# Notebook: a 77-residue minibinder against a putative acetyltransferase from *Moritella viscosa*

The target is a putative acetyltransferase from *Moritella viscosa*.

Target sequence: MNIDIRKAESSGYASQLTQENMKVYYKARNLTWDPALFTANWHVFENKEVYFNAKRVGVLRLSFGDSNCYIRDVQIEPEYQGLGIGKQCLSYIVEYANMRNDIWIKLRVFAENPASNLYCRFGFKVLTESNGLIEMGLELNATSVHLSVFPSPPAL

Starting binder sequence: MKKEKEKETFDVGKYIIEIKQDGDMLFAVLKDKSDDSKLVAVVLDENGKVTSAPPSLKDNPELIKLIEELARKFLKK

This is the structural model for those sequences.
Amino acid sequence: MNIDIRKAESSGYASQLTQENMKVYYKARNLTWDPALFTANWHVFENKEVYFNAKRVGVLRLSFGDSNCYIRDVQIEPEYQGLGIGKQCLSYIVEYANMRNDIWIKLRVFAENPASNLYCRFGFKVLTESNGLIEMGLELNATSVHLSVFPSPPAL
Amino acid sequence: MKKEKEKETFDVGKYIIEIKQDGDMLFAVLKDKSDDSKLVAVVLDENGKVTSAPPSLKDNPELIKLIEELARKFLKK
Repeated sequence: MNIDIRKAESSGYASQLTQENMKVYYKARNLTWDPALFTANWHVFENKEVYFNAKRVGVLRLSFGDSNCYIRDVQIEPEYQGLGIGKQCLSYIVEYANMRNDIWIKLRVFAENPASNLYCRFGFKVLTESNGLIEMGLELNATSVHLSVFPSPPAL
Repeated sequence: MKKEKEKETFDVGKYIIEIKQDGDMLFAVLKDKSDDSKLVAVVLDENGKVTSAPPSLKDNPELIKLIEELARKFLKK
């Protein structure tokens, strides 16, 4: 099973998908969705679309710091969840971050979001937790000799 | 048609603030020097006023004022 990662040409699909997938968490925390702010962040992040069997099924959004890759958004359409697509997205991100010689991949996830279990099974460790927001990280082992495929459990 | 100068970066205290013009959108990117994971964007109007900001920034009016001052400097050039 293979995914294809393509550069996103516009923000509309990602905005709708992210809003729909995240609305329950926003409501629980009395947060308001701000479309203009999403668009501003679009101009800051690297934005990709996820294709499965030639169909667009998700979005992947990243940003980068000093030797750090930040996962800002991984959203898969509900009917395509549970098929291992999220794990393949994480594998893509590891490859991309290794090509950049990043040391860490980091993200934040609400504790009640099931994606936290996916990240944990993939090998991310909890770095901090505050007010139900979990910061997780995966330390990359990229030596100058070779880039090894980690035997850590793949994300489900 | 807007001028081709698209961004300017300001190193101010514990922040790096970048004012960016991308087409019709004017926005600021705020980076906390102590934690590069705290990269946030805010939206500015044509006069350099903040019109959209994440909740974490809405409780910091002094930082919002700083961003607006830098935006006005950017717009003058």

No binding has been measured for anything described here; the structures and the outcomes alike come from computation.

## Strand 3 and the 35–38 loop

The first candidate makes four substitutions in the starting design, which serves as the parent sequence: F27Y, D35L, S37A and K38F. It is predicted to bind more weakly, so the parent sequence stays. In the parent, the binder's Phe27 lies on strand 3 against the target's Ala40 and His43. Ser37, in the loop, hydrogen-bonds through its backbone to the target's Tyr70 and Arg72 and through its side chain to Arg108. Asp35 and Lys38 have no steady contact. The model no longer places the new binder with confidence. Alanine cannot repeat the serine side chain's hydrogen bond, which may contribute, but the four changes cannot be told apart.

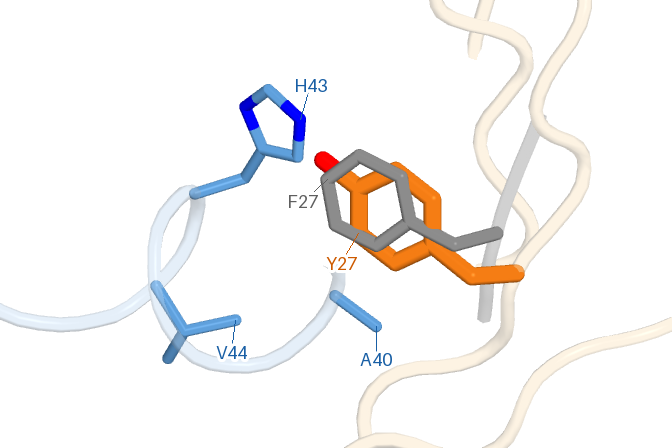
F27Y on the binder, old side chain in gray and new one in orange, with the target's Ala40, His43 and Val44 in blue. These views use one predicted model apiece and draw its polar contacts as dashes; some don't hold up in repeat predictions, and the text doesn't count them.

The next candidate carries a single substitution, D36N. The modelled interaction gets weaker, and Asp36 is kept. In the parent sequence this loop residue sits against the target's Gly65 and Tyr70, and its side chain hydrogen-bonds to Tyr70 and to the backbone of Asp66. Asparagine is almost the same size but has no negative charge. With it, the model finds no dependable placement for the complex, so the lost charge is a likely reason, though not a proven one.

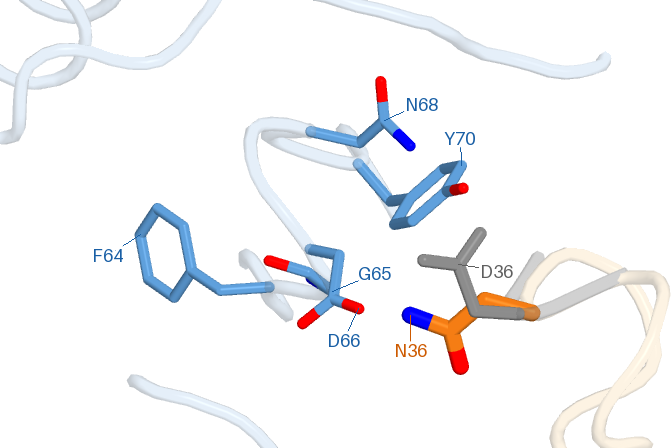
D36N laid onto the earlier design's pose, with the target's Phe64, Gly65, Asp66, Asn68 and Tyr70.

## Strands 2 to 4, facing Ala40 to Val44

This candidate combines D22R, A41R, V42A and S52I. It is predicted to bind much more weakly, and none of the four is carried forward. In the parent sequence, Asp22 on strand 2 touches the target's His43 and hydrogen-bonds to it. Ala41 on strand 4 rests on the target's Ala40 and Asn41, Val42 only grazes Leu37, and Ser52 hydrogen-bonds to Asp34. None of these contacts can be relied on in the new model. Isoleucine has no polar group with which to replace the serine's bond to Asp34, which may be part of the loss; the share of each substitution is unknown.

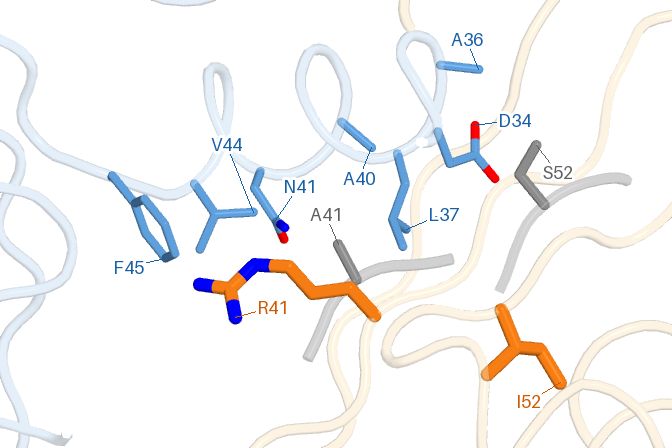
A41R and S52I laid onto the earlier design's pose, with the target's Asp34, Ala36, Leu37, Ala40, Asn41, Val44 and Phe45.

Now V29E is tried alone. The modelled interaction gets much weaker, and valine remains. Val29 lies on strand 3 of the binder, pressed against the target's Val44, so two greasy side chains meet there. Glutamate brings a negative charge to that contact, and the modelled complex loses its well-defined arrangement. The probable reason is that a charge gains nothing from a nonpolar neighbor such as Val44.

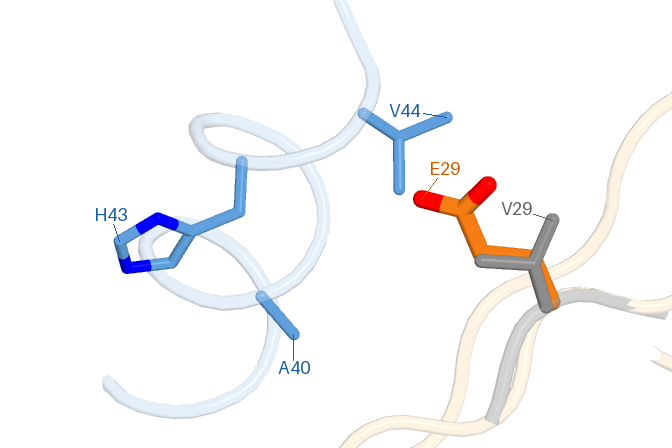
V29E laid onto the earlier design's pose, with the target's Ala40, His43 and Val44.

The next candidate changes only strand 2, with D22S. It is predicted to bind far more weakly than the parent sequence, which therefore keeps Asp22. That aspartate both touches the target's His43 and hydrogen-bonds to it. Serine is polar too, but it is shorter and uncharged. No trustworthy pose comes back, so what serine does at His43 cannot be read directly. A side chain too small to cover the histidine is one possible explanation.

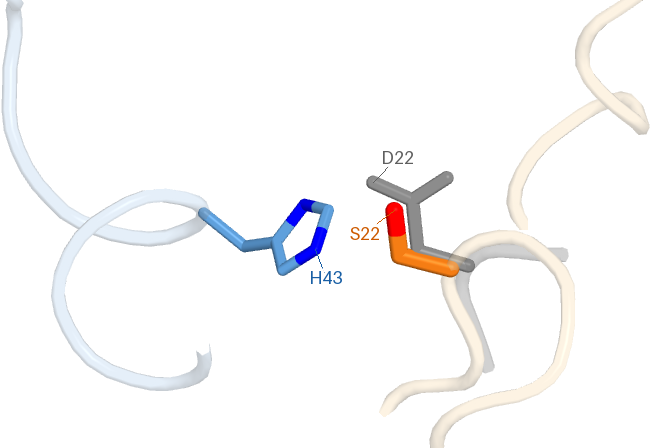
D22S laid onto the earlier design's pose, with the target's His43.

## The loops near Tyr70 and Leu37

Two loop substitutions come together here: D36E and S52A. The pair is predicted to bind much more weakly, and both are dropped. Asp36 makes the contacts with the target's Gly65, Asp66 and Tyr70 described above, while Ser52 hydrogen-bonds to Asp34. Glutamate keeps the negative charge but is longer, and alanine cannot make the serine's side-chain bond. Either difference could unsettle the complex, whose modelled position is now uncertain; this candidate does not separate them.

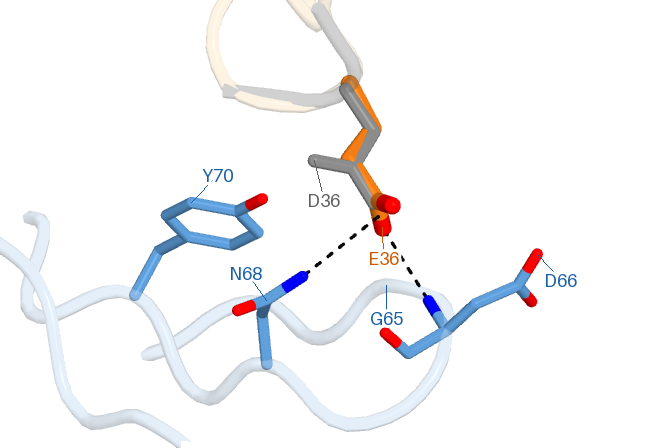
D36E on the binder, with the target's Gly65, Asp66, Asn68 and Tyr70.

The following candidate has one substitution, P54E. It is predicted to bind more tightly, and it becomes the new parent sequence. In the old parent, Pro54 sits in a loop against the target's Leu37. Glu54 makes only a light contact there, so the gain does not come from better cover of the leucine. Elsewhere, the backbone of the binder's Ala41 picks up a hydrogen bond to the target's Asn41. That new bond may help, though the contacts do not show how the change at 54 brings it about.

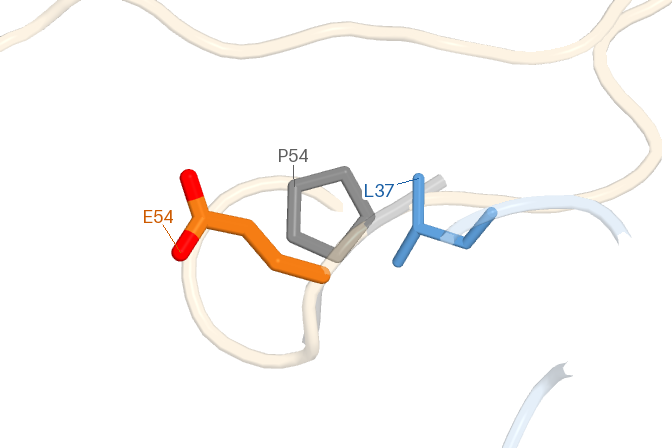
P54E on the binder, with the target's Leu37.

## Strand 2 and the 52–56 loop

With Glu54 in place, D22Q and S56E are introduced together. The modelled interaction gets stronger, and both join the parent sequence. Gln22 gives up the hydrogen bond that Asp22 made to the target's His43 but still lies against the ring. Ser56 had no steady contact, whereas Glu56 now comes lightly up to Arg108. Opposite charges at 56 and Arg108 offer a plausible source of the gain, but the two substitutions are not tested apart.

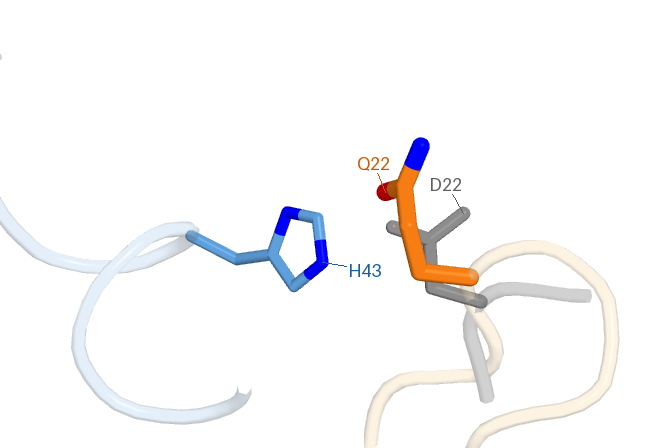
D22Q on the binder, with the target's His43.

Four substitutions follow: K20M, M25Q, A53F and E54Q. The candidate is predicted to bind much more weakly, and the parent sequence is unchanged. This time the pose is confident, so the contacts can be compared. Met20 now covers the target's His43, which Lys20 only grazed, and Gln54 gains contact with Leu37 and a hydrogen bond to Asn41. Against that, Gln25 loses the grip Met25 had on Thr39 and Ala40, Leu39 comes away from Val44, and Ala41 loses its backbone bond to Asn41. Phe53 adds little. The nonpolar contact lost at 25 is a reasonable suspect, since glutamine is more polar than methionine, but the set is not separated.

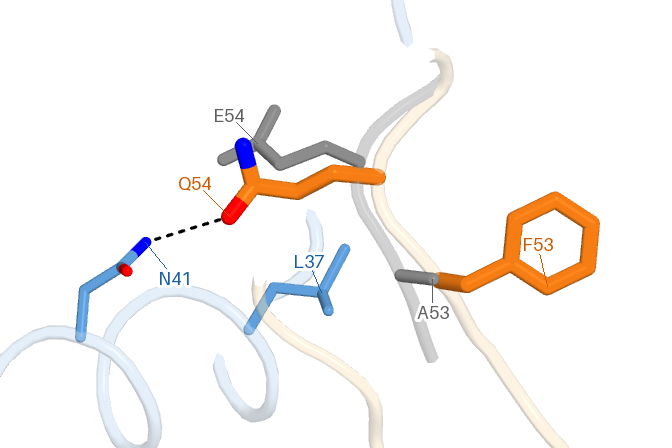
E54Q and A53F on the binder, with the target's Leu37 and Asn41.

Here V29E returns, paired with E54N. The prediction is for much weaker binding, and neither substitution is kept. Val29 still rests on the target's Val44 in the parent sequence, and Glu54 lies loosely beside Leu37 and Asn41. The new complex has no reliable arrangement. Because V29E alone was already very damaging in the starting design, the charge beside Val44 probably accounts for much of this; what asparagine does at 54 stays hidden.

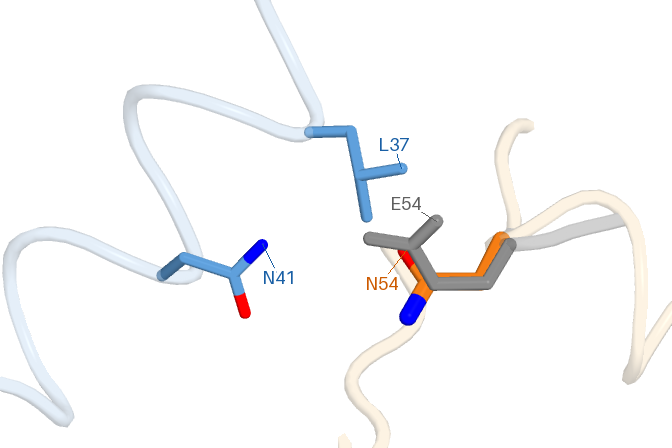
E54N laid onto the earlier design's pose, with the target's Leu37 and Asn41.

## Strand 4 and its neighboring loops

The next pair is L39E and S52V. It is predicted to bind far more weakly, so Leu39 and Ser52 stay. Leu39, on strand 4, shares the target's Val44 with the binder's Val29, and Ser52 holds its hydrogen bond to Asp34. Glutamate puts a charge where the leucine met a nonpolar side chain, and valine cannot hydrogen-bond through its side chain. The model cannot fix the binder in place, and the two effects remain tangled.

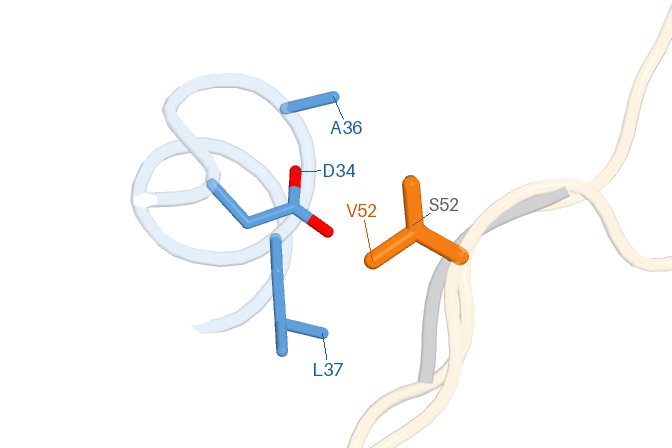
S52V laid onto the earlier design's pose, with the target's Asp34, Ala36 and Leu37.

Asp36 is changed again, by itself: D36K. The modelled interaction gets much weaker, and aspartate is retained. The parent side chain still touches the target's Gly65 and Tyr70 and hydrogen-bonds to Tyr70 and the Asp66 backbone. Lysine is longer and carries the opposite charge, so it is a poor stand-in for the acid. That is the likely reason the complex no longer settles into a clear pose.

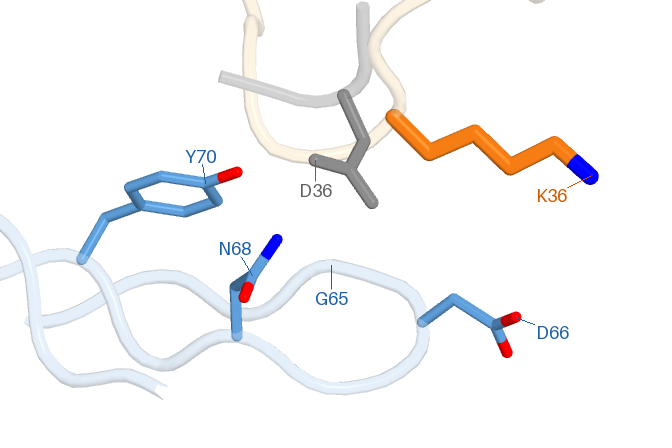
D36K laid onto the earlier design's pose, with the target's Gly65, Asp66, Asn68 and Tyr70.

Another candidate brings in K20L, S37V, V43T and A53L. It is predicted to bind much more weakly, and all four are left out. In the current parent, Val43 on strand 4 lies against the target's Ala36 and Leu37. Ser37 touches Tyr70 and bonds through its backbone to Arg72, while Lys20 and Ala53 make only glancing contacts. Threonine is more polar than valine, which suits Ala36 and Leu37 less well. That may matter, but with no confident pose the loss cannot be assigned.

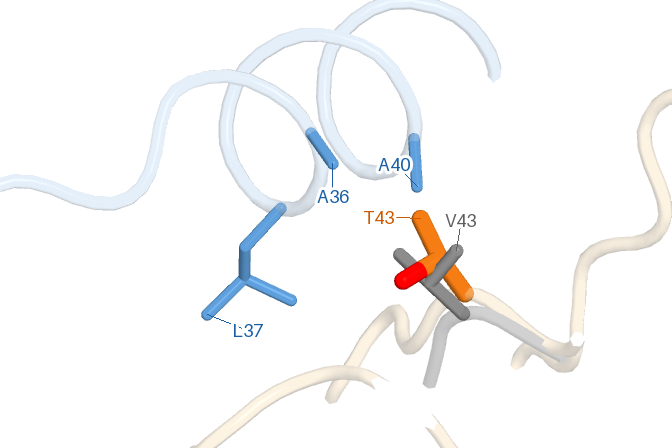
V43T laid onto the earlier design's pose, with the target's Ala36, Leu37 and Ala40.

## Position 20, beside His43

K20F is tested alone. It is predicted to bind far more weakly, and lysine stays for now. The pose is clear: Phe20 lies on the target's His43, which Lys20 barely reached, Phe27 adds contact with Thr39, and Glu54 hydrogen-bonds to Asn41. Yet Met25 loses Thr39 and Ala40, and Leu39 loses Val44. The bulky aromatic ring may disturb its neighbors, so that one new contact costs several old ones.

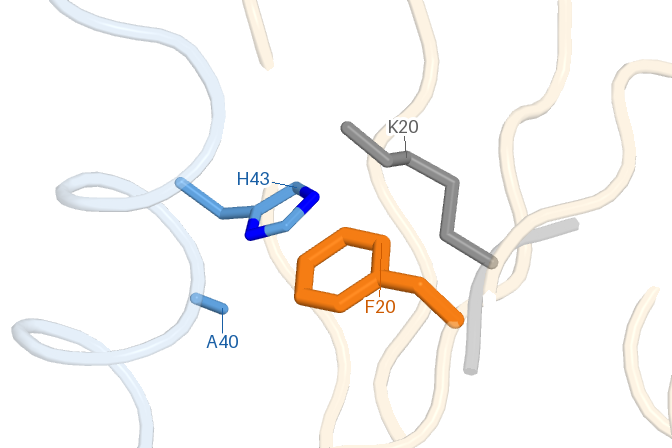
K20F on the binder, with the target's Ala40 and His43.

The same position changes again in a set of four: K20R, V40N, A53L and P61K. This candidate is predicted to bind more tightly, and all four enter the parent sequence. The side chain of Arg20 hydrogen-bonds to the backbone of the target's His43, and Glu54 now bonds to Asn41. Asn40 and Leu53 make only light contacts, and Lys61 has none. Arginine's polar, charged end offers a plausible reason for part of the gain, but the credit belongs to the set.

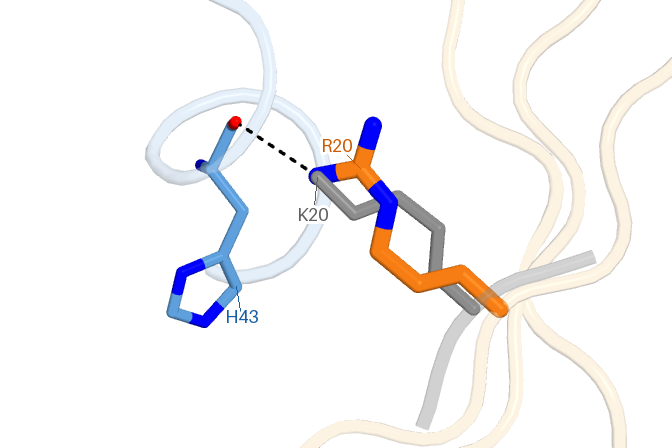
K20R on the binder, with the target's His43.

## Strand 4 and Ser52

This candidate combines M25A, A41K, V43L and S52E. The modelled interaction gets much weaker, and the parent sequence stands. Met25 had covered the target's Thr39 and Ala40, Ala41 had rested on Ala40 and Asn41, Val43 had met Ala36 and Leu37, and Ser52 had bonded to Asp34. None of this survives in a dependable pose. Glutamate at 52 would bring a second negative charge near Asp34, one possible cause among four.

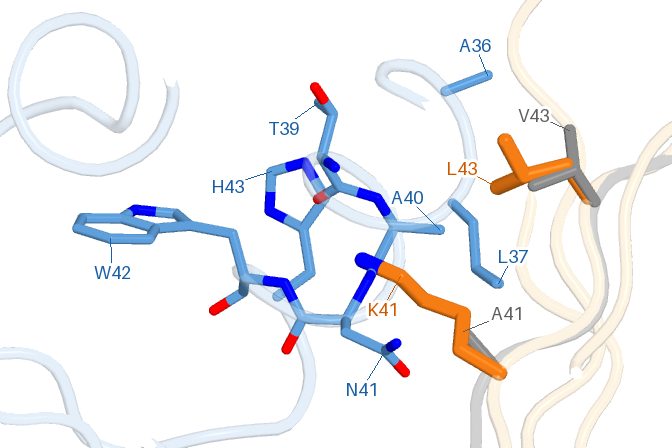
A41K and V43L laid onto the earlier design's pose, with the target's Ala36, Leu37, Thr39, Ala40, Asn41, Trp42 and His43.

## The final design

The best design carries K20R, D22Q, V40N, A53L, P54E, S56E and P61K. It is predicted to bind far more tightly than the starting design, with a confident modelled interface in which Glu56 forms a salt bridge with the target's Arg108.

Final binder sequence: MKKEKEKETFDVGKYIIEIRQQGDMLFAVLKDKSDDSKLNAVVLDENGKVTSLEPELKDNKELIKLIEELARKFLKK

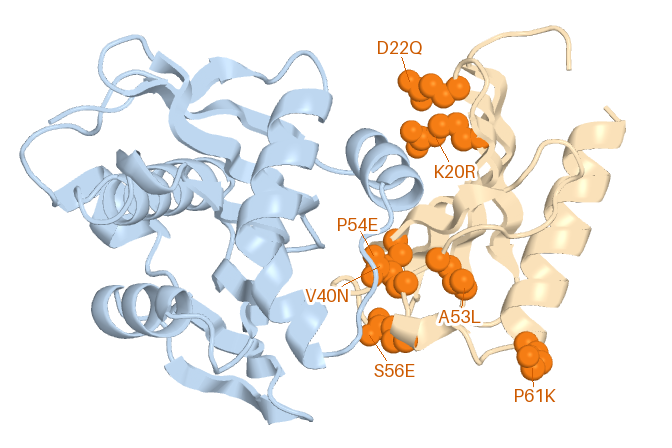
The whole final complex, target in pale blue and binder in pale orange, with side chains that differ from the start as orange spheres.

## What this target wants from a binder

The predictions favor a nonpolar center on strands 3 and 4. Val29 and Leu39 meet the target's Val44, Met25 and Phe27 cover the stretch from Thr39 to His43, and Val43 meets Ala36 and Leu37. A charge at 29 is clearly disfavored; the warnings for the other four positions come only from combined changes. Ala41 is best left small, though arginine and lysine there were never tried alone.

Asp36 is the firmest polar requirement. Asparagine and lysine each weaken the prediction on their own, and glutamate does so alongside S52A. Serine at 52, facing Asp34, is also worth keeping: every replacement came in a losing set, but none was isolated.

Around His43, the predictions favor arginine at 20 and glutamine at 22, and they count against phenylalanine at 20 and serine at 22. Glutamate is favored at 54 and, near Arg108, at 56. Of these gains, only P54E was seen alone. A new contact is not enough by itself: it should leave the nonpolar center intact.